# Tuning a minibinder against a bacterial octanoyltransferase

The target is a bacterial octanoyltransferase, an enzyme of lipoic acid biosynthesis.

Target sequence: MKQAKYDSGNQGSSIRYCIQLPSIKYRTALELQHNLVDARTAHKMDANILLLLEHPRVFTLGRHGGRENLMVSEAFLKKSDISLIQVERGGDITYHGPGQLVGYPIIDLKTAGMDVHTYVSRLEDIMILTAMDCGVDAGRNSKNRGIWVGNDKMGSIGISIRHGITFHGFALNVNLSLEPFSWINPCGLADIGMTSIARETGHNISMDQVRQFIRRHMEDVFEIEIRDFEPETHGLDIVDRILKKFCPADSVGRKFYRTQPLNPEPVNHESTNRQSNP

Starting 70-residue minibinder: MTNEELFELAEELMGEEIDEILEEYKKTGDLREALKRFYELASKYKDYGFNDKESLRKVLIDFIMAFRRR

The two are predicted to dock like this:
Amino acid sequence: MKQAKYDSGNQGSSIRYCIQLPSIKYRTALELQHNLVDARTAHKMDANILLLLEHPRVFTLGRHGGRENLMVSEAFLKKSDISLIQVERGGDITYHGPGQLVGYPIIDLKTAGMDVHTYVSRLEDIMILTAMDCGVDAGRNSKNRGIWVGNDKMGSIGISIRHGITFHGFALNVNLSLEPFSWINPCGLADIGMTSIARETGHNISMDQVRQFIRRHMEDVFEIEIRDFEPETHGLDIVDRILKKFCPADSVGRKFYRTQPLNPEPVNHESTNRQSNP
Amino acid sequence: MTNEELFELAEELMGEEIDEILEEYKKTGDLREALKRFYELASKYKDYGFNDKESLRKVLIDFIMAFRRR
Repeated sequence: MKQAKYDSGNQGSSIRYCIQLPSIKYRTALELQHNLVDARTAHKMDANILLLLEHPRVFTLGRHGGRENLMVSEAFLKKSDISLIQVERGGDITYHGPGQLVGYPIIDLKTAGMDVHTYVSRLEDIMILTAMDCGVDAGRNSKNRGIWVGNDKMGSIGISIRHGITFHGFALNVNLSLEPFSWINPCGLADIGMTSIARETGHNISMDQVRQFIRRHMEDVFEIEIRDFEPETHGLDIVDRILKKFCPADSVGRKFYRTQPLNPEPVNHESTNRQSNP
Repeated sequence: MTNEELFELAEELMGEEIDEILEEYKKTGDLREALKRFYELASKYKDYGFNDKESLRKVLIDFIMAFRRR
């Protein structure tokens, strides 16, 4: 009985909600993802969710990633108001900043019957189709996951899976400054460049348009119908509203939204990571 | 068989039918319908290696990209 009542997550591979977020600090978005994964794992909600957002400037180090691939000092980063955070996603060091569209699909792969390779391949297709809508012919490259224009990476994929539930996801370079990418050396990827839709086309593209392209292509590639989460225009409580809607019965002994980071230090977290496939 | 090999073989076997799918897609932007028609078309050629839906989706996206350049 209790299983049947709370296990309505039998949605298969469908994403039921797309949630459009403003620029959100990386740690806040990470805590949101962990709370959603925990709620999904505990069967307190049954929806697959796509978060779409941007971040203030931040470098992230993947599981077991080291600082040797950061070509500038941490003092320089602090002076430049750029964060450096150790996280549990797959891959090495990467960059997020304004003008990069970030997507975090929170999906139960087990109930979807979807393996990780299929999941990543679908994310690649979604970014390829989105780039095409913007006038850029991007594709796959055997050097690494993501989408590329020639030898220059335009879209990155780094995922983590906890109890069969995905988090982290993809980042598509739209309008952002590419200079911060020159301050890192991704492990094992010699002689590659970075590019963006704006660099390839010679002009900025509406981030709202790109968000809508991504949303539509998620529907088409995953063969689903997405409902929009009804956003309030009050920005300040959007994360609280998400937690309230999707994590309402989580209260026994746990805190949501206002929980501390998984690890007091921004680097080398003790969080339960699955070192996931790239 | 690689996606490049599938693309070339699909062009040889079903190129004209694929072009019809792509012309309609150009008018409508309806990827789901294009995929549906392509899966149905490809089902006639299972013995040639056209039996994996994920590979077929990648191949159709490549055809769409090439068609836009024309």

The site spans a target helix from H117 to M132, the loop from G135 to R140, and a helix end and loop from E219 to I224. The binder faces it with its second and third helices. Mutations are always in the binder, and residues numbered above 70 are always the target's. All structures and outcomes are computed predictions, with no experimental confirmation.

## 1. E54N

Problem: Could E54N boost binding to the target?

Solution: No, it is predicted to reduce binding. Binder E54, in the third helix, rests against T118 and forms a salt bridge with R122. Neutral asparagine cannot keep that charge pairing, which may be why the mutant finds no reliable pose. The starting design remains the running best.

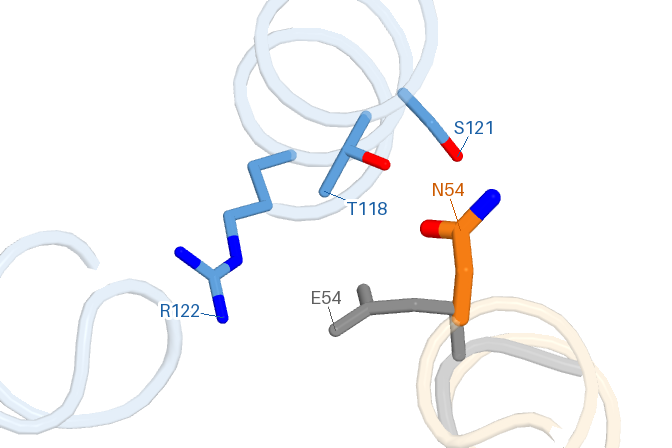
E54N near target T118, S121 and R122, with the old side chain gray, the new one orange and target residues blue. Throughout, dashed lines are the polar contacts of just the one model drawn; the discussion ignores those that don't recur across predictions.

## 2. L9K

Problem: Can the L9K mutant out-bind the running best?

Solution: Yes, it is predicted to, and L9K is kept. Neither leucine nor lysine at this first-helix position touches the target consistently, so contacts do not explain the gain.

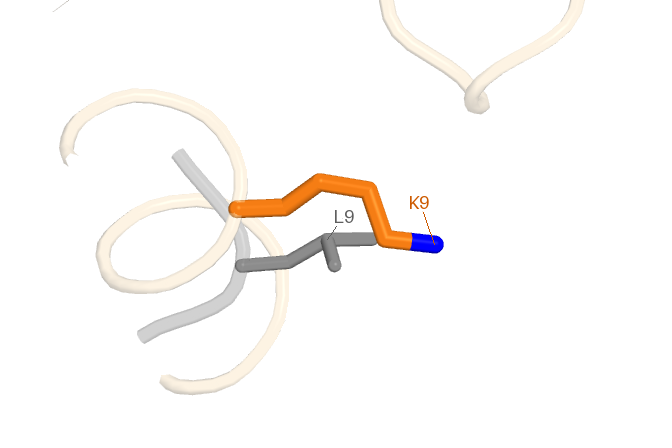
L9K, with no target residue close enough to draw.

## 3. I61S

Problem: Is it fair to say that I61S outperforms the running best?

Solution: No, its predicted binding is far weaker. Binder I61, in the third helix, nestles against D125 and L129. Small, polar serine probably leaves that surface uncovered, and no dependable pose emerges.

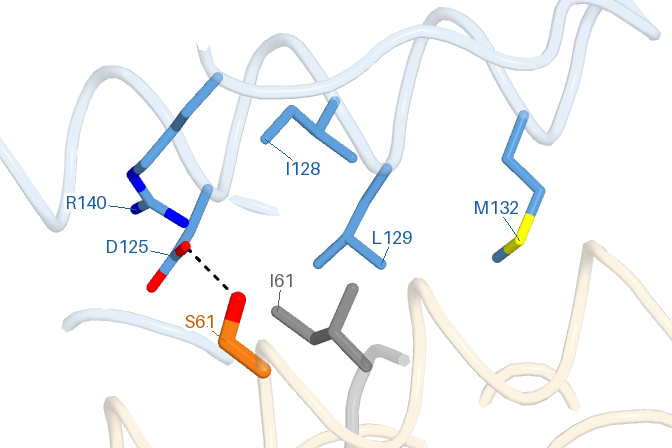
I61S near target D125, I128, L129, M132 and R140.

## 4. M65R

Problem: Is the M65R mutant going to bind worse?

Solution: No, it is predicted to bind far better. Binder M65, in the third helix, lies against M132 and D137. Arginine keeps the M132 contact, adds I128, forms a salt bridge with D137 and hydrogen-bonds to the A138 backbone. Its long stem seems to suit the hydrophobic patch while its charged tip reaches the loop. Binder R32 also picks up a salt bridge with D220. M65R is carried forward.

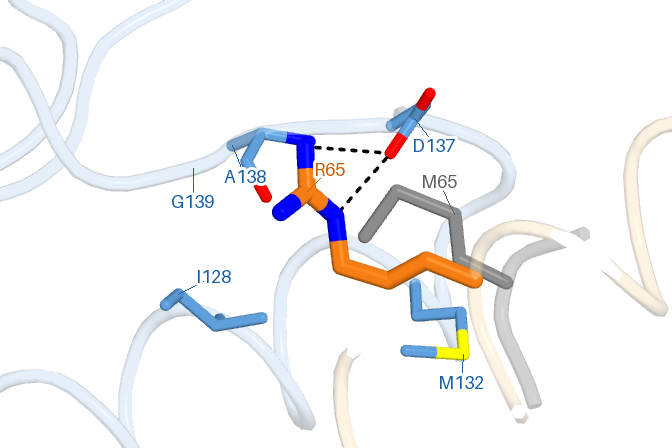
M65R near target I128, M132, D137, A138 and G139.

## 5. K58Y

Problem: Does K58Y give better affinity than the running best has?

Solution: No, predicted affinity is far poorer. Binder K58, in the third helix, leans on R140. With tyrosine there, the model cannot place the binder with confidence. A rigid ring may fit this polar spot less well than a flexible, charged chain.

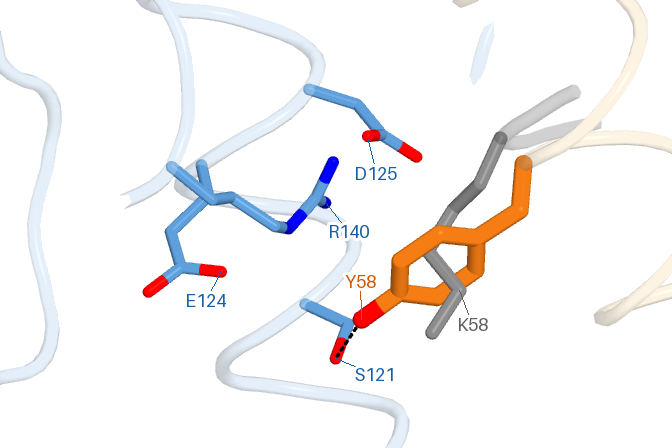
K58Y near target S121, E124, D125 and R140.

## 6. E54Y

Problem: Could E54Y strengthen binding?

Solution: No, it is predicted to weaken binding greatly. Tyrosine gives up the R122 salt bridge and brings a bulky ring to the spot beside T118. Either change could account for the lack of a reliable pose.

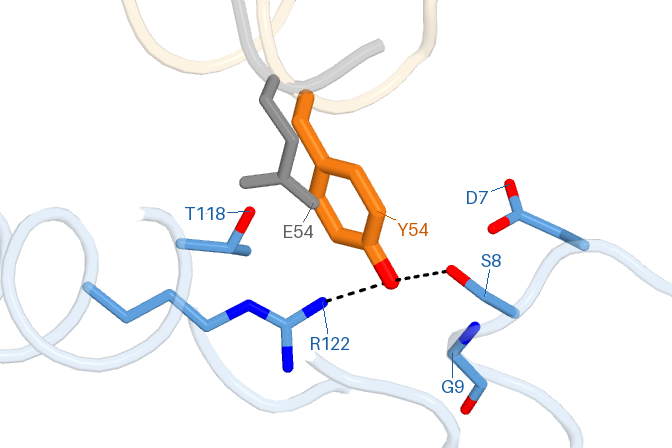
E54Y near target D7, S8, G9, T118 and R122.

## 7. F50D

Problem: Can the F50D mutant out-bind the running best?

Solution: No, it falls short in the prediction. Position 50 lies in a binder loop and has no lasting target contact with either side chain. Binder K53 loses its salt bridge with E223, so the effect may be indirect, perhaps through the shape of the loop.

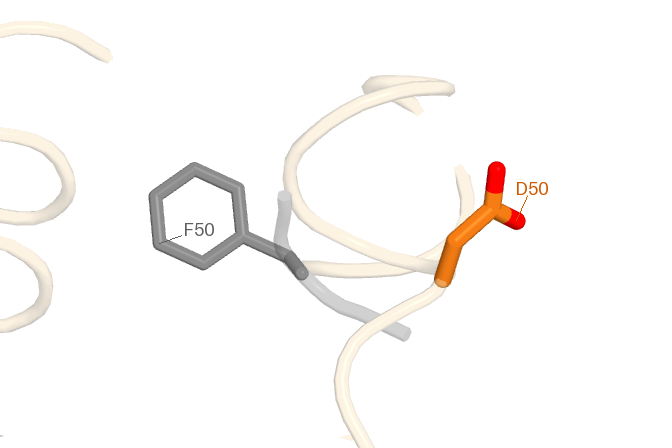
F50D, with the old binder laid onto the new pose and no target residue close enough to draw.

## 8. I64L

Problem: Is it fair to say that I64L outperforms the running best?

Solution: No, predicted binding is on par. Both side chains sit against M132 from the third helix, and their similar size and hydrophobicity presumably make them interchangeable. The running best keeps I64.

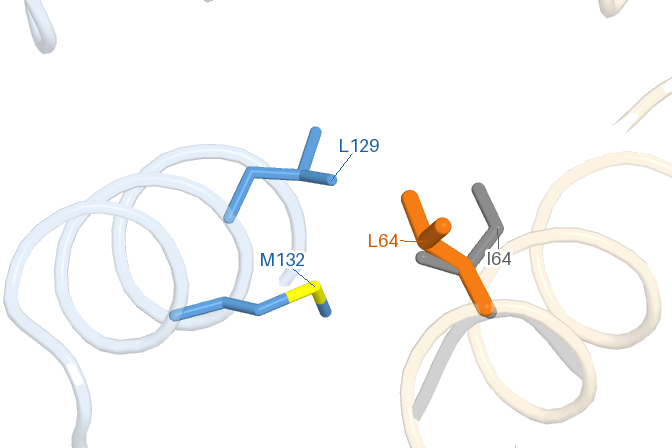
I64L near target L129 and M132.

## 9. L31Y

Problem: Is the L31Y mutant going to bind worse?

Solution: Yes, it is expected to. Binder L31, in the second helix, touches D220, and tyrosine extends that contact to L129 and V221. Binder R57 gains a hydrogen bond to the V221 backbone, and I61 reaches I128. However, the salt bridges from binder R32 to D220 and K53 to E223 disappear. The larger ring may disturb its neighbours more than its added contacts repay.

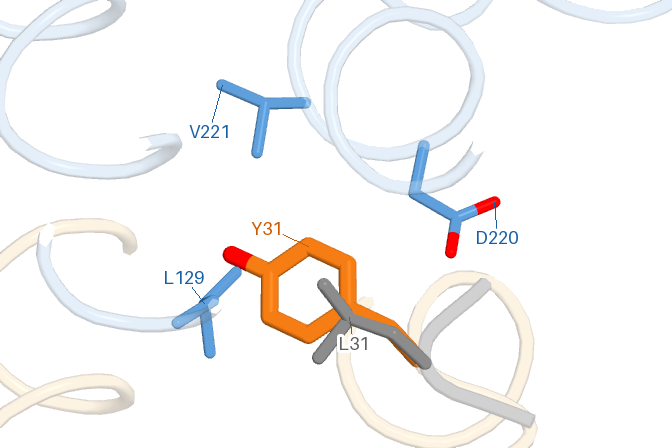
L31Y near target L129, D220 and V221.

## 10. R69F

Problem: Does R69F give better affinity than the running best has?

Solution: Yes, predicted affinity improves. Binder R69, at the end of the third helix, forms a salt bridge with D137. Phenylalanine instead lies across M132, G135, V136 and D137. With binder R65 already pairing with D137, covering this surface is plausibly worth more than a second positive charge. Binder R32 trades its E219 backbone hydrogen bond and D220 salt bridge for a hydrogen bond to the E223 backbone. R69F is kept.

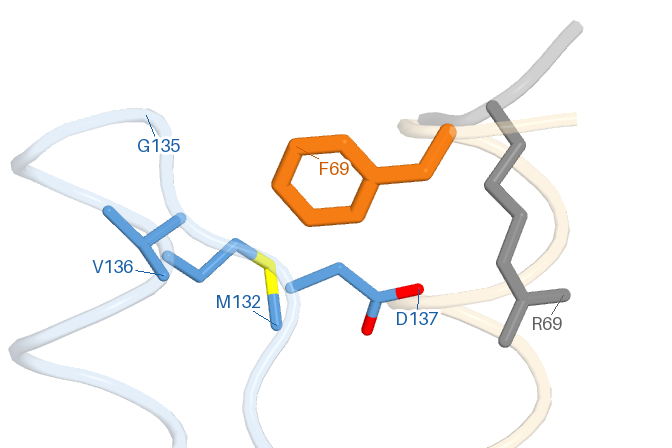
R69F near target M132, G135, V136 and D137.

## 11. K58M and I64A

Problem: Could K58M and I64A together boost binding?

Solution: No, they are predicted to reduce it sharply. Methionine removes the charge from the side chain that meets R140, and alanine shortens the one that meets M132. No dependable pose results, and the two effects cannot be separated.

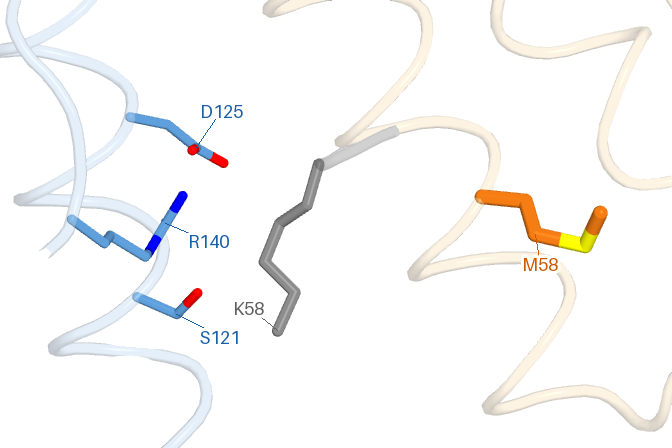
K58M near target S121, D125 and R140, with the mutant laid onto the earlier design's pose.

## 12. K58E

Problem: Can the K58E mutant out-bind the running best?

Solution: Yes, according to the prediction. Lysine puts one positive charge against another at R140. Glutamate keeps the contact, adds a salt bridge to it and hydrogen-bonds to S121. Complementary charge, which neither tyrosine nor methionine offers, likely explains the gain. Binder R32 returns to its earlier bonds with E219 and D220. K58E joins the running best.

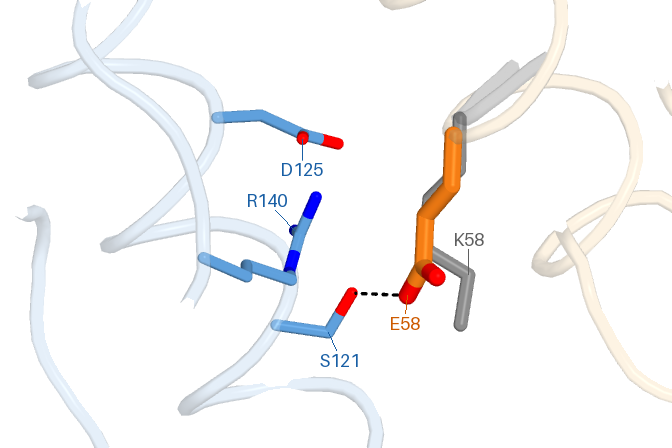
K58E near target S121, D125 and R140.

## 13. R32M

Problem: Is it fair to say that R32M outperforms the running best?

Solution: No, its predicted binding is far weaker. Binder R32, in the second helix, hydrogen-bonds to the backbone of E219 and I224 and forms a salt bridge with D220. Methionine still touches D220 and E223 but makes none of those bonds, suggesting that this acidic corner needs arginine's charged tip.

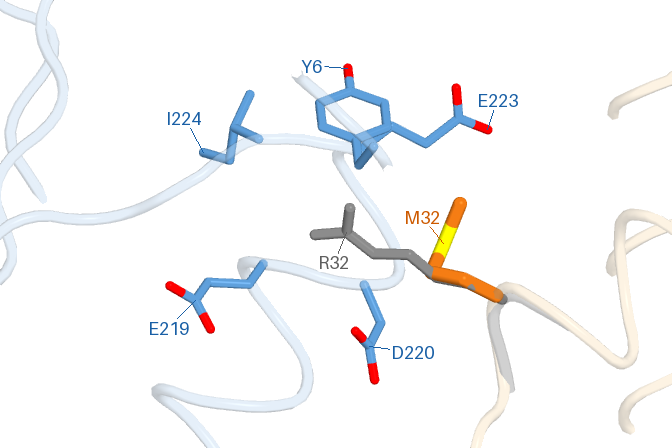
R32M near target Y6, E219, D220, E223 and I224.

## 14. R65D

Problem: Is the R65D mutant going to bind worse?

Solution: Yes, far worse in the prediction, with no reliable pose. Binder R65 covers I128 and M132 and bonds to D137 and A138. Aspartate is probably too short to cover the patch as arginine or methionine does, and its charge would repel D137.

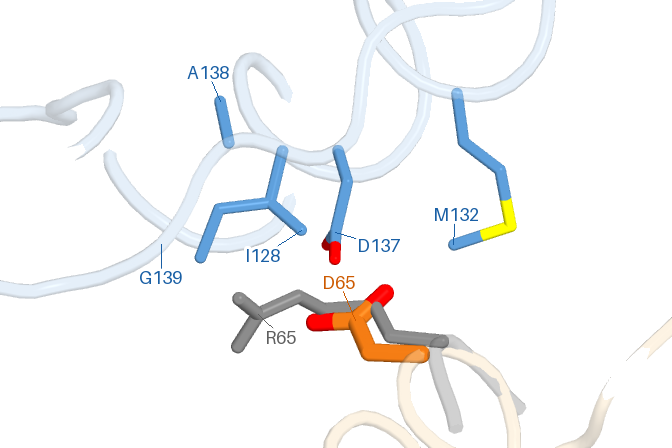
R65D near target I128, M132, D137, A138 and G139, with the mutant laid onto the earlier design's pose.

## 15. D19Q and E54N

Problem: Do D19Q and E54N give better affinity than the running best has?

Solution: Yes, predicted affinity improves, and both are kept. Position 19, in the first helix, has no stable target contact before or after. Binder N54 gives up the R122 salt bridge, stays against T118 and hydrogen-bonds to H117 and S121. Binder R57 also no longer sits close to the like-charged R140.

E54N alone was predicted to weaken the starting design. Here the contacts gained since then may hold the binder in place without the salt bridge, or D19Q may contribute. Neither mutation can take sole credit.

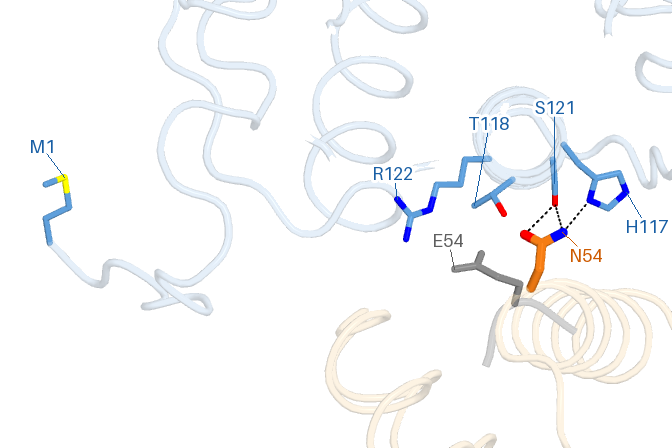
E54N near target M1, H117, T118, S121 and R122.

## 16. R57Y and I64T

Problem: Could R57Y and I64T together strengthen binding?

Solution: No, they are predicted to weaken it greatly. Binder R57, in the third helix, hydrogen-bonds to S121 and forms a salt bridge with D125, despite the nearby positive R122. Tyrosine only rests against R122 and D125. Binder T64 still touches M132 but is smaller and more polar than isoleucine.

Elsewhere, binder N54 gains a hydrogen bond to R122 and I61 reaches I128, while R32 stops packing against D220. The lost D125 salt bridge is a plausible cause, though neither mutation is tested alone.

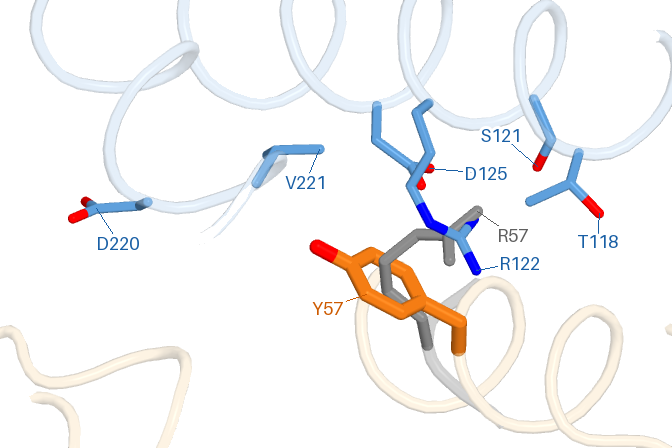
R57Y near target T118, S121, R122, D125, D220 and V221.

## 17. N54D and F69R

Problem: Can the mutant with N54D and F69R out-bind the running best?

Solution: No, it falls far short in the prediction. Binder D54 forms a salt bridge with R122, but sits near the negative D125 and lacks asparagine's hydrogen bonds to H117 and S121. Binder R69 keeps no consistent contact, leaving the surface from M132 to D137 without its phenylalanine.

The pose shifts: binder L31 moves from D220 to L129 and M132, R32 leaves E223 and nears the positive R216, and R57 loses its bond to S121. Either mutation could be responsible.

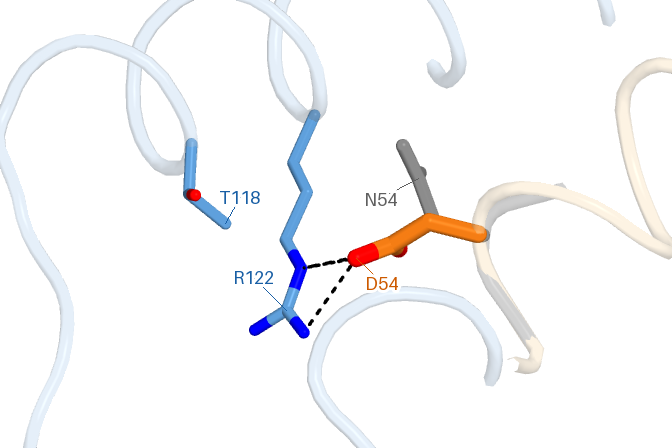
N54D near target T118 and R122, with the old binder laid onto the new pose.

## The overall best design

Mutant 15 is the overall best, carrying L9K, D19Q, E54N, K58E, M65R and R69F. It has a confidently modelled interface and is predicted to bind far better than the starting design.

Final sequence: MTNEELFEKAEELMGEEIQEILEEYKKTGDLREALKRFYELASKYKDYGFNDKNSLREVLIDFIRAFRFR

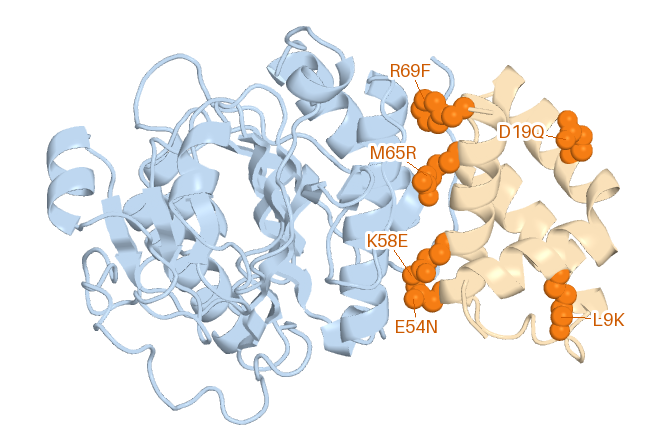
The final complex, with the target pale blue, the binder pale orange and side chains that differ from the start as orange spheres.

## What this target wants

The predictions favor a hydrophobic face on the binder's third helix: isoleucine at 61 against L129, isoleucine or leucine at 64 against M132, and phenylalanine at 69 over the adjoining loop. Arginine at 65 serves both that face and D137, while binder R68 holds the M132 backbone.

Around this face they favor matched charges, with arginine at 32 for D220 and the nearby backbone, glutamate at 58 for R140, and probably arginine at 57 for D125. Position 54 depends on context: glutamate is preferred in the starting design, and asparagine works in the later one alongside D19Q.

They disfavor serine at 61, aspartate at 65, methionine at 32 and tyrosine at 31, 54 or 58. Positions away from the interface also count, with lysine favored at 9 and aspartate disfavored at 50.